# Changing a minibinder at the edge of an MSS4 strand

A phenylalanine sits on a short helix of the guanine nucleotide exchange factor MSS4, ringed by side chains from a designed minibinder. MSS4 is our target, and that ring is our way into the site. Every structure and outcome we discuss is computed, and none comes from an experiment.

The target sequence: MEPAEQPSELVSAEGRNRKAVLCQRCGSRVLQPGTALFSRRQLFLPSMRKKPALSDGSNPDGDLLQEHWLVEDMFIFENVGFTKDVGNIKFLVCADCEIGPIGWHCLDDKNSFYVALERVSHE

The starting binder: QEEVIEIIQNGDYDWLIIRRLGDNLFLITLTYIDENGTIVIVVLILYYDRRTGRIRILFRLTIRRRRHQ

Predicted starting complex, target first:
Amino acid sequence: MEPAEQPSELVSAEGRNRKAVLCQRCGSRVLQPGTALFSRRQLFLPSMRKKPALSDGSNPDGDLLQEHWLVEDMFIFENVGFTKDVGNIKFLVCADCEIGPIGWHCLDDKNSFYVALERVSHE
Amino acid sequence: QEEVIEIIQNGDYDWLIIRRLGDNLFLITLTYIDENGTIVIVVLILYYDRRTGRIRILFRLTIRRRRHQ
Repeated sequence: MEPAEQPSELVSAEGRNRKAVLCQRCGSRVLQPGTALFSRRQLFLPSMRKKPALSDGSNPDGDLLQEHWLVEDMFIFENVGFTKDVGNIKFLVCADCEIGPIGWHCLDDKNSFYVALERVSHE
Repeated sequence: QEEVIEIIQNGDYDWLIIRRLGDNLFLITLTYIDENGTIVIVVLILYYDRRTGRIRILFRLTIRRRRHQ
């Protein structure tokens, strides 16, 4: 088996999302098909909760996630929210139900927005 | 206006929501707390054409709520 291989059902030959990306809780559409690139990058995302008020401190709860949809422009999203800065990071949330973080953005890399595959659904 | 775009992309806001209303049309809600503790909510309707890079603010509403009223 090839556990390191990307899920071919979800990723096109060009490396893009085959399916729409949706909020797991409320079904709000985050991304249309074909709008993001699959990216394997290790990023820490705090545990999911409603309207996360994340502070730079010692919150150890979360996950190291390896697979993300890379979005190159914040205006590609259908619906998305952004939190207050935590250090040099803004986290992404569902625009409708405010659950998150579903994603990660470094302010130094202004054209790179990551949405974790495990934190969204695909339809 | 470039200043508004800079705030949307890199601003020190507490919360920002982007919703696509159409191919080139976005509803943006931005919330922050100013230096006096006033909650400021800015609602924008933004035209943005990714193909050409053209940006226009079609509507702006700023709401200020004091913590004690």

The phenylalanine is the target's Phe75, touched by binder Phe26, Ile28, Leu46 and Tyr48. Nearby, the binder's first strand pairs with the target: positions 14, 16, 18 and 20 form backbone hydrogen bonds with target Lys84, Phe82, Val80 and Glu78, respectively.

We compare each mutant with its parent, the best design so far. The changed residues always belong to the binder.

## 1. Arg20 to Tyr, Arg50 to Glu

Predicted affinity falls. Tyr20 keeps the strand pairing but loses arginine's salt bridge to target Glu78 and its hydrogen bonds to the backbone of Phe75 and Ile76. In a binder loop, Glu50 gives up target Asp73 and Ile76. Replacing a positive charge with an acid near Asp73 may be costly, though we cannot separate the changes.

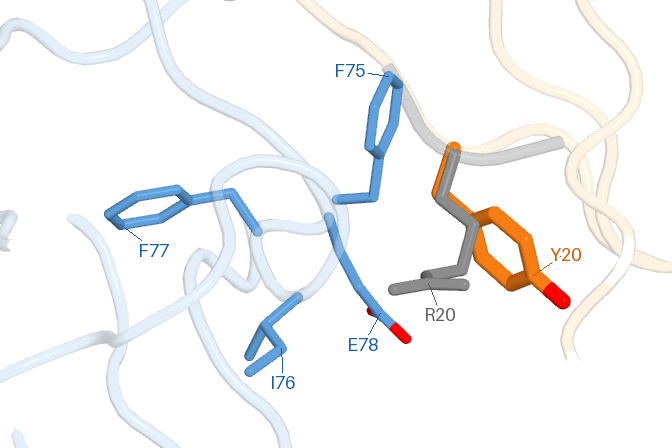
Arg20 to Tyr near Phe75, Ile76 and Glu78, with the old side chain gray, the new one orange and target residues blue. Each close-up shows one of several predicted models, with close polar atoms joined by dashes; only those that persist from model to model count as bonds in the text.

## 2. Asp12 to Glu, Arg20 to His

This pair is predicted to be neutral. Glu12, in a loop, loses the salt bridge to target Lys84 and only grazes Asp85. His20 keeps the strand pairing and trades its salt bridge with target Glu78 for a hydrogen bond. Neither salt bridge seems essential.

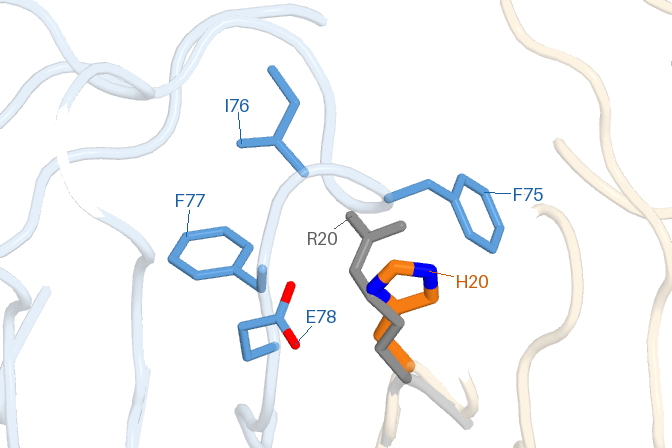
Arg20 to His, with target residues Phe75 through Glu78.

## 3. Arg19 to Glu, Tyr48 to Ser

The mutant scores below the parent. Arg19 touched target Ala95 and formed a salt bridge with Asp96, whereas Glu19 sets like charges together. Ser48, on the third strand, loses tyrosine's hold on target Asp73 and Phe75, and binder Arg50 lets go too. Either repulsion or lost packing could be responsible.

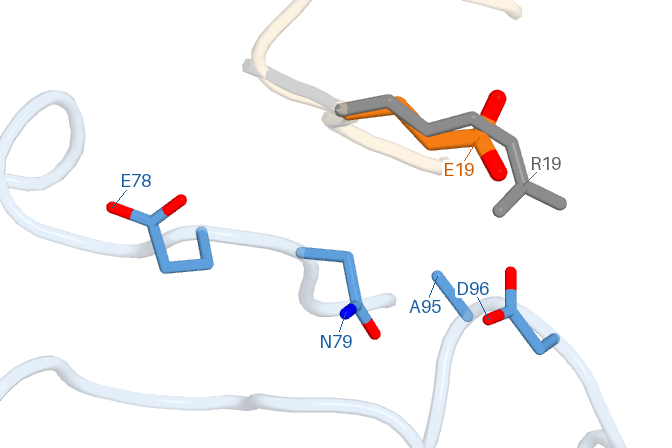
Arg19 to Glu, with target Asn79, Ala95 and Asp96.

## 4. Leu16 to Ala, Ile18 to Val

Predicted affinity holds steady. Both smaller residues keep their backbone bonds. Ala16 still touches target Phe82, while Val18 leaves Met74 for Phe82. The strand appears to tolerate trimming here.

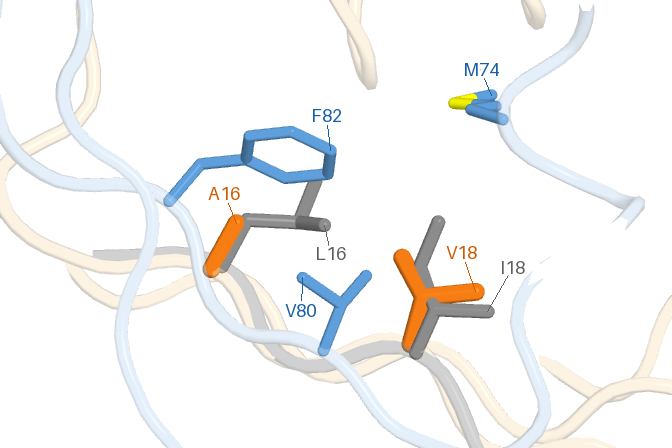
Leu16 to Ala and Ile18 to Val, with target Met74, Val80 and Phe82.

## 5. Ile18 to Arg, Leu46 to Phe

These changes are expected to reduce affinity. Arg18 gains hydrogen bonds to the backbone of target Met74, Phe77 and Glu78, but stops packing on Met74. Phe46, on the third strand, keeps touching target Phe75, while the binder's first loop loses contacts. Perhaps the new bonds cannot repay the cost of placing a charge among hydrophobic residues.

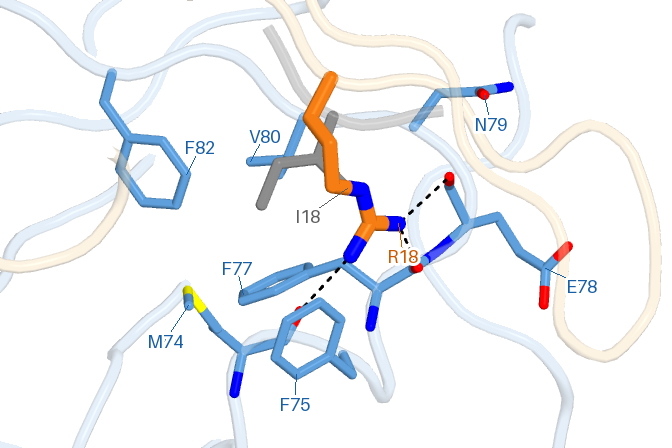
Ile18 to Arg, with target Met74, Phe77, Glu78 and Val80.

## 6. Asp12 to Glu, His68 to Asn

The mutant scores level with the parent. Glu12 has no lasting target contact, and position 68, in the tail, has none before or after. Again, the loop's salt bridge to target Lys84 looks dispensable.

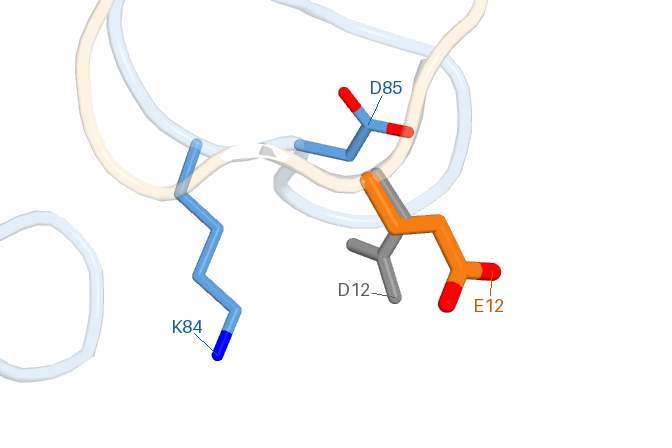
Asp12 to Glu, with target Lys84 and Asp85.

## 7. Ile17 to Leu, Arg60 to Met

The predicted effect is neutral. Leucine rests on target Ala95 as isoleucine did, and position 60, on the fourth strand, stays off the interface. Binder Trp15 adds a hydrogen bond to target Glu98 without evident benefit.

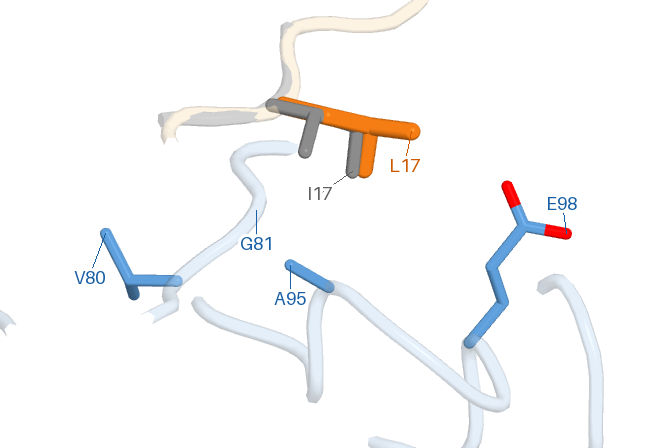
Ile17 to Leu, with target Gly81, Ala95 and Glu98.

## 8. Ile8 to Asp, Ile17 to Pro

Predicted affinity falls sharply. On the binder's helix, Asp8 abandons the hydrophobic contact with target Met74. Pro17 only brushes target Ala95 and its surroundings, and binder Tyr13 loses its packing on Phe82 and Lys90. Proline lacks an amide hydrogen and suits strands poorly, so it may distort this edge, though Asp8 could contribute too.

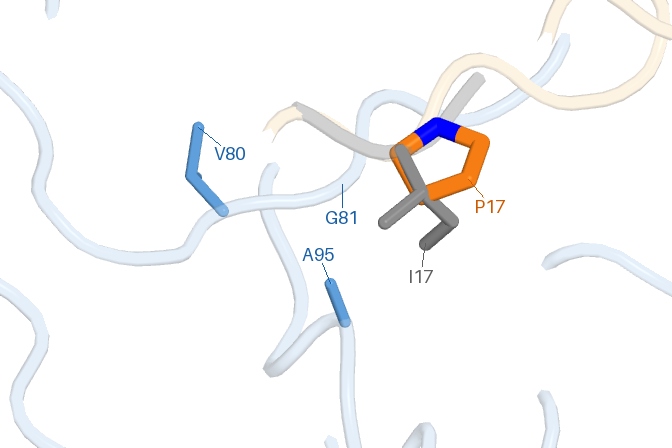
Ile17 to Pro, with target Val80, Gly81 and Ala95.

## 9. Leu16 to Tyr, Arg20 to Ala

This mutant scores far below the parent. Tyr16 reaches past target Phe82 to Lys90, just as binder Tyr13 loses both partners and Gly11 loses its bond to Lys90. Ala20 keeps the strand pairing but sheds arginine's polar contacts. The new ring may crowd the loop out, although alanine's share is unknown.

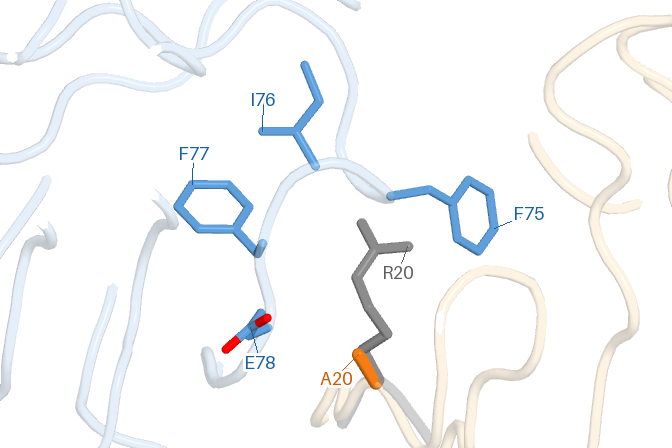
Arg20 to Ala, with target residues Phe75 through Glu78.

## 10. Leu16 to Phe, Leu46 to Arg

The pair is predicted to be strongly deleterious. Phe16 adds target Met74 to its Phe82 contact, while binder Gln9 loses Met74. Arg46 still touches target Phe75, but brings a charge into a nonpolar cluster. A ring at 16 again accompanies a large drop, suggesting limited room, though neither change is tested alone.

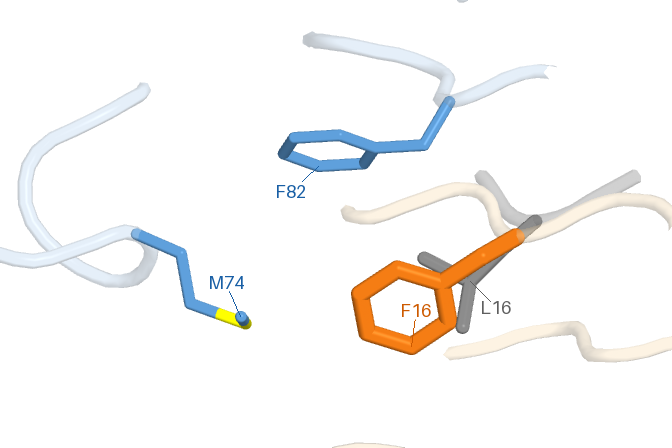
Leu16 to Phe, with target Met74 and Phe82.

## 11. Ile18 to Leu, Arg19 to Asn

Predicted affinity rises, and this mutant becomes the parent. Where isoleucine packed on target Met74, Leu18 also reaches Phe75, Phe77 and Val80. Asn19 exchanges target Ala95 and Asp96 for a hydrogen bond to Asn79, and binder Trp15 and Arg20 gain hydrogen bonds as well. Leucine branches farther from the backbone and may fill the hollow better, but the credit belongs to the pair.

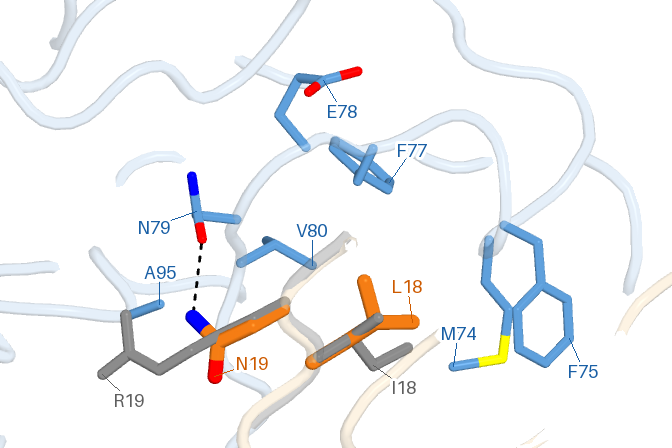
Ile18 to Leu and Arg19 to Asn, with target Met74, Phe75, Phe77, Asn79 and Val80.

## 12. Asp12 to Asn, Ile17 to Phe

We see no real shift in predicted affinity. Asn12 drops the salt bridge to target Lys84. Phe17 extends from target Ala95 onto Gly81 and Glu98, while binder Trp15 loses Glu98 and Leu18 loses Val80. The ring may simply redistribute the packing.

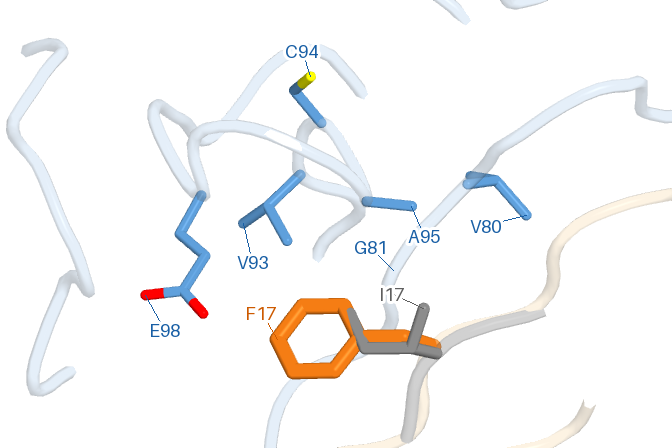
Ile17 to Phe, with target Gly81, Ala95 and Glu98.

## 13. Trp15 to Tyr, Arg20 to His

The mutant scores on a par with the parent. On the first strand, Tyr15 keeps packing on target Val93 and Glu98 but loses Lys51, Thr83 and the hydrogen bond to Glu98. His20 again hydrogen-bonds to target Glu78. A smaller aromatic seems sufficient at 15.

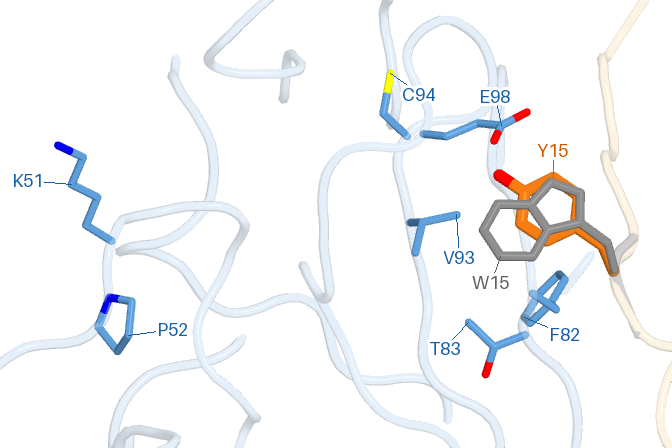
Trp15 to Tyr, with target Lys51, Thr83, Val93 and Glu98.

## 14. Trp15 to Phe, Leu18 to Tyr

These changes are expected to leave affinity about where it is. Phe15 packs on target Thr83, Val93 and Glu98. Tyr18 keeps leucine's partners, adds target Glu78 and hydrogen-bonds to the backbone of Met74 and Phe77. The hollow evidently admits an uncharged ring, yet the extra contacts bring no net predicted gain.

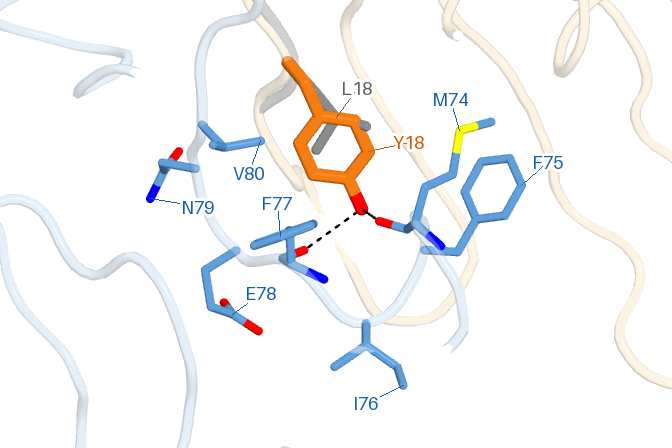
Leu18 to Tyr, with target Met74, Phe75, Phe77, Glu78 and Val80.

## 15. Gln9 to Arg, Thr38 to Tyr

This pair is predicted to be beneficial, and we carry both changes forward in a new parent. Neither old residue steadily touches the target in the previous one. Arg9, on the helix, just grazes target Lys110, and Tyr38, on the third strand, makes no lasting contact. Binder Asn10 and Tyr13 gain hydrogen bonds to target Lys110 and Lys90, respectively, while Asp12 leaves Lys84 and Asp85. The changed residues' own contacts do not explain the gain.

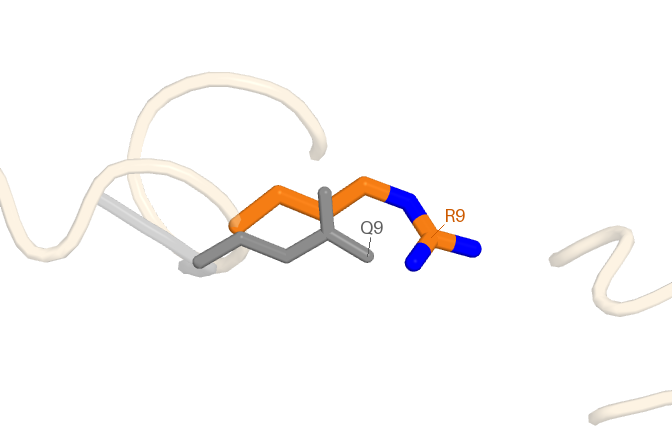
Gln9 to Arg, with no target residue close enough to draw.

## 16. Arg20 to Gln, Phe26 to Lys

Predicted affinity is essentially unchanged. Gln20 loses the salt bridge but stays paired with target Glu78. On the second strand, Lys26 replaces packing on target Phe75 with hydrogen bonds to the backbone of Phe75 and Phe77. Binder Leu18 loses much of its packing, while Arg9 reaches target Asp73 and Phe75. Gains and losses may cancel.

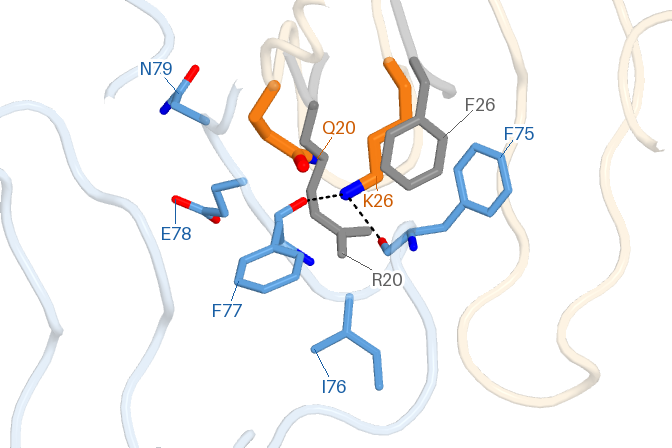
Arg20 to Gln and Phe26 to Lys, with target residues Phe75 through Asn79.

## 17. Tyr13 to Glu, Arg20 to Thr

The mutant scores alongside the parent. In the loop, Glu13 trades packing on target Phe82 and Lys90 for a salt bridge to Lys90, plausibly a fair exchange. Thr20 lacks arginine's polar side-chain contacts but still pairs with target Glu78 and packs against it.

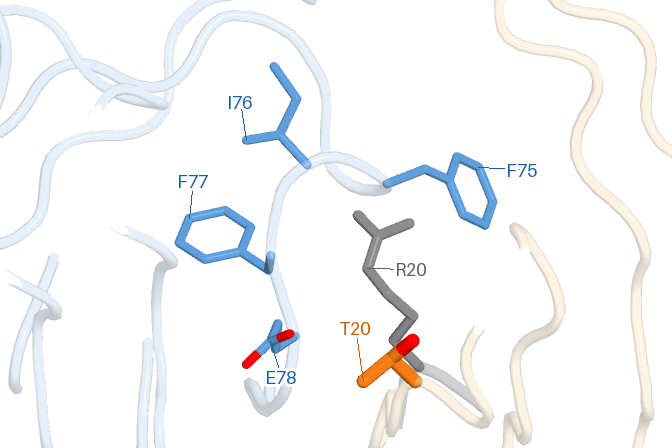
Arg20 to Thr, with target residues Phe75 through Glu78.

## 18. Asp14 to Glu, Arg20 to Trp

The prediction is neutral. Glu14 preserves the backbone pairing, packing and salt bridge with target Lys84. Trp20 gives up arginine's polar side-chain contacts, stays paired with target Glu78 and reaches target Gln32. This end of the strand appears to have room for bulk.

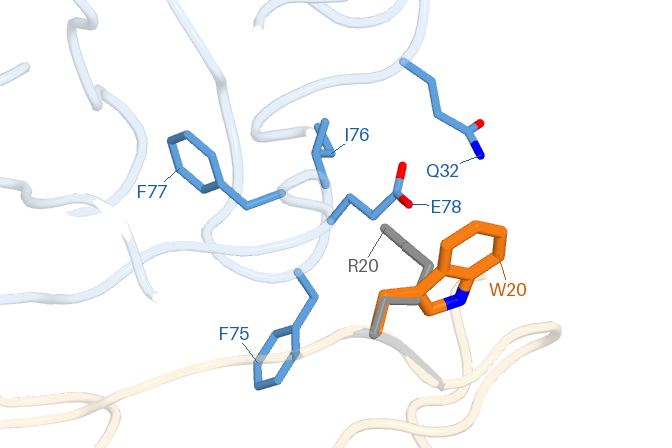
Arg20 to Trp, with target Gln32, Phe75 and Glu78.

## 19. Asp14 to Ser, Arg20 to Trp

Predicted affinity stays near the parent's. Trp20 behaves as before, and Ser14 keeps only the backbone pairing with target Lys84. Since this mutant and the previous one differ only at 14, we can infer that the salt bridge there adds little.

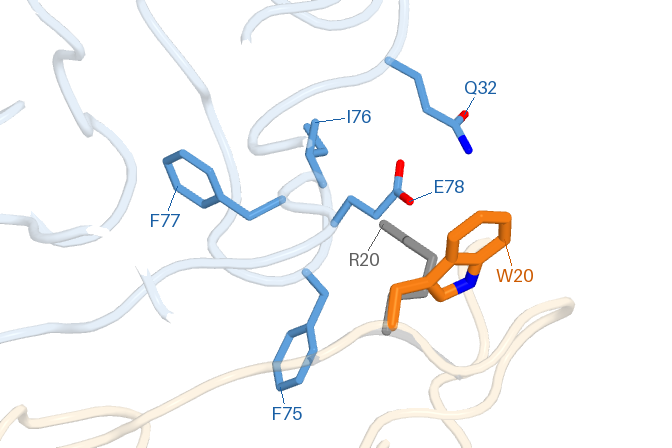
Arg20 to Trp, beside target Gln32 and residues Phe75 through Glu78.

## What MSS4 asks of a binder

The best design is mutant 15, combining Gln9 to Arg, Ile18 to Leu, Arg19 to Asn and Thr38 to Tyr. It scores far above the start, and its interface is predicted with confidence.

The final sequence: QEEVIEIIRNGDYDWLILNRLGDNLFLITLTYIDENGYIVIVVLILYYDRRTGRIRILFRLTIRRRRHQ

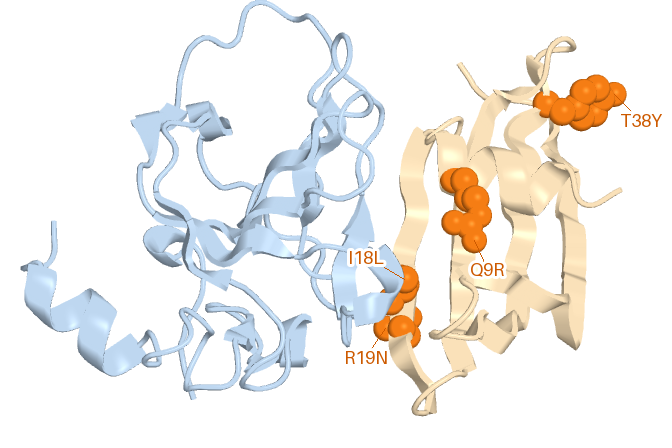
The final complex, with the target pale blue, the binder pale orange and side chains that differ from the start as orange spheres.

The predictions favor an intact binder strand from 14 to 20, paired with the target from Lys84 to Glu78. Along it, they favor an aromatic at 15 against target Val93 and Glu98, a modest aliphatic at 16 against Phe82, and a hydrophobic residue at 17 over Ala95. Leucine at 18, among target Met74, Phe75, Phe77 and Val80, is favored together with asparagine at 19 facing Asn79, with tyrosine a tolerated alternative at 18.

Around the target helix, the best model keeps binder Ile8 on Met74, and Leu46, Tyr48 and Ile55 on Phe75. Phe26 touches that ring too, though lysine is tolerated there. Binder positions 12, 14 and 20 accept varied side chains, and their salt bridges appear optional.

The predictions argue against proline within the strand, rings at 16, charges at 8, 18 or 46, acids at 19 or 50, and shrinking Tyr48. Each warning comes from paired changes, so it marks a suspect whose individual effect remains uncertain.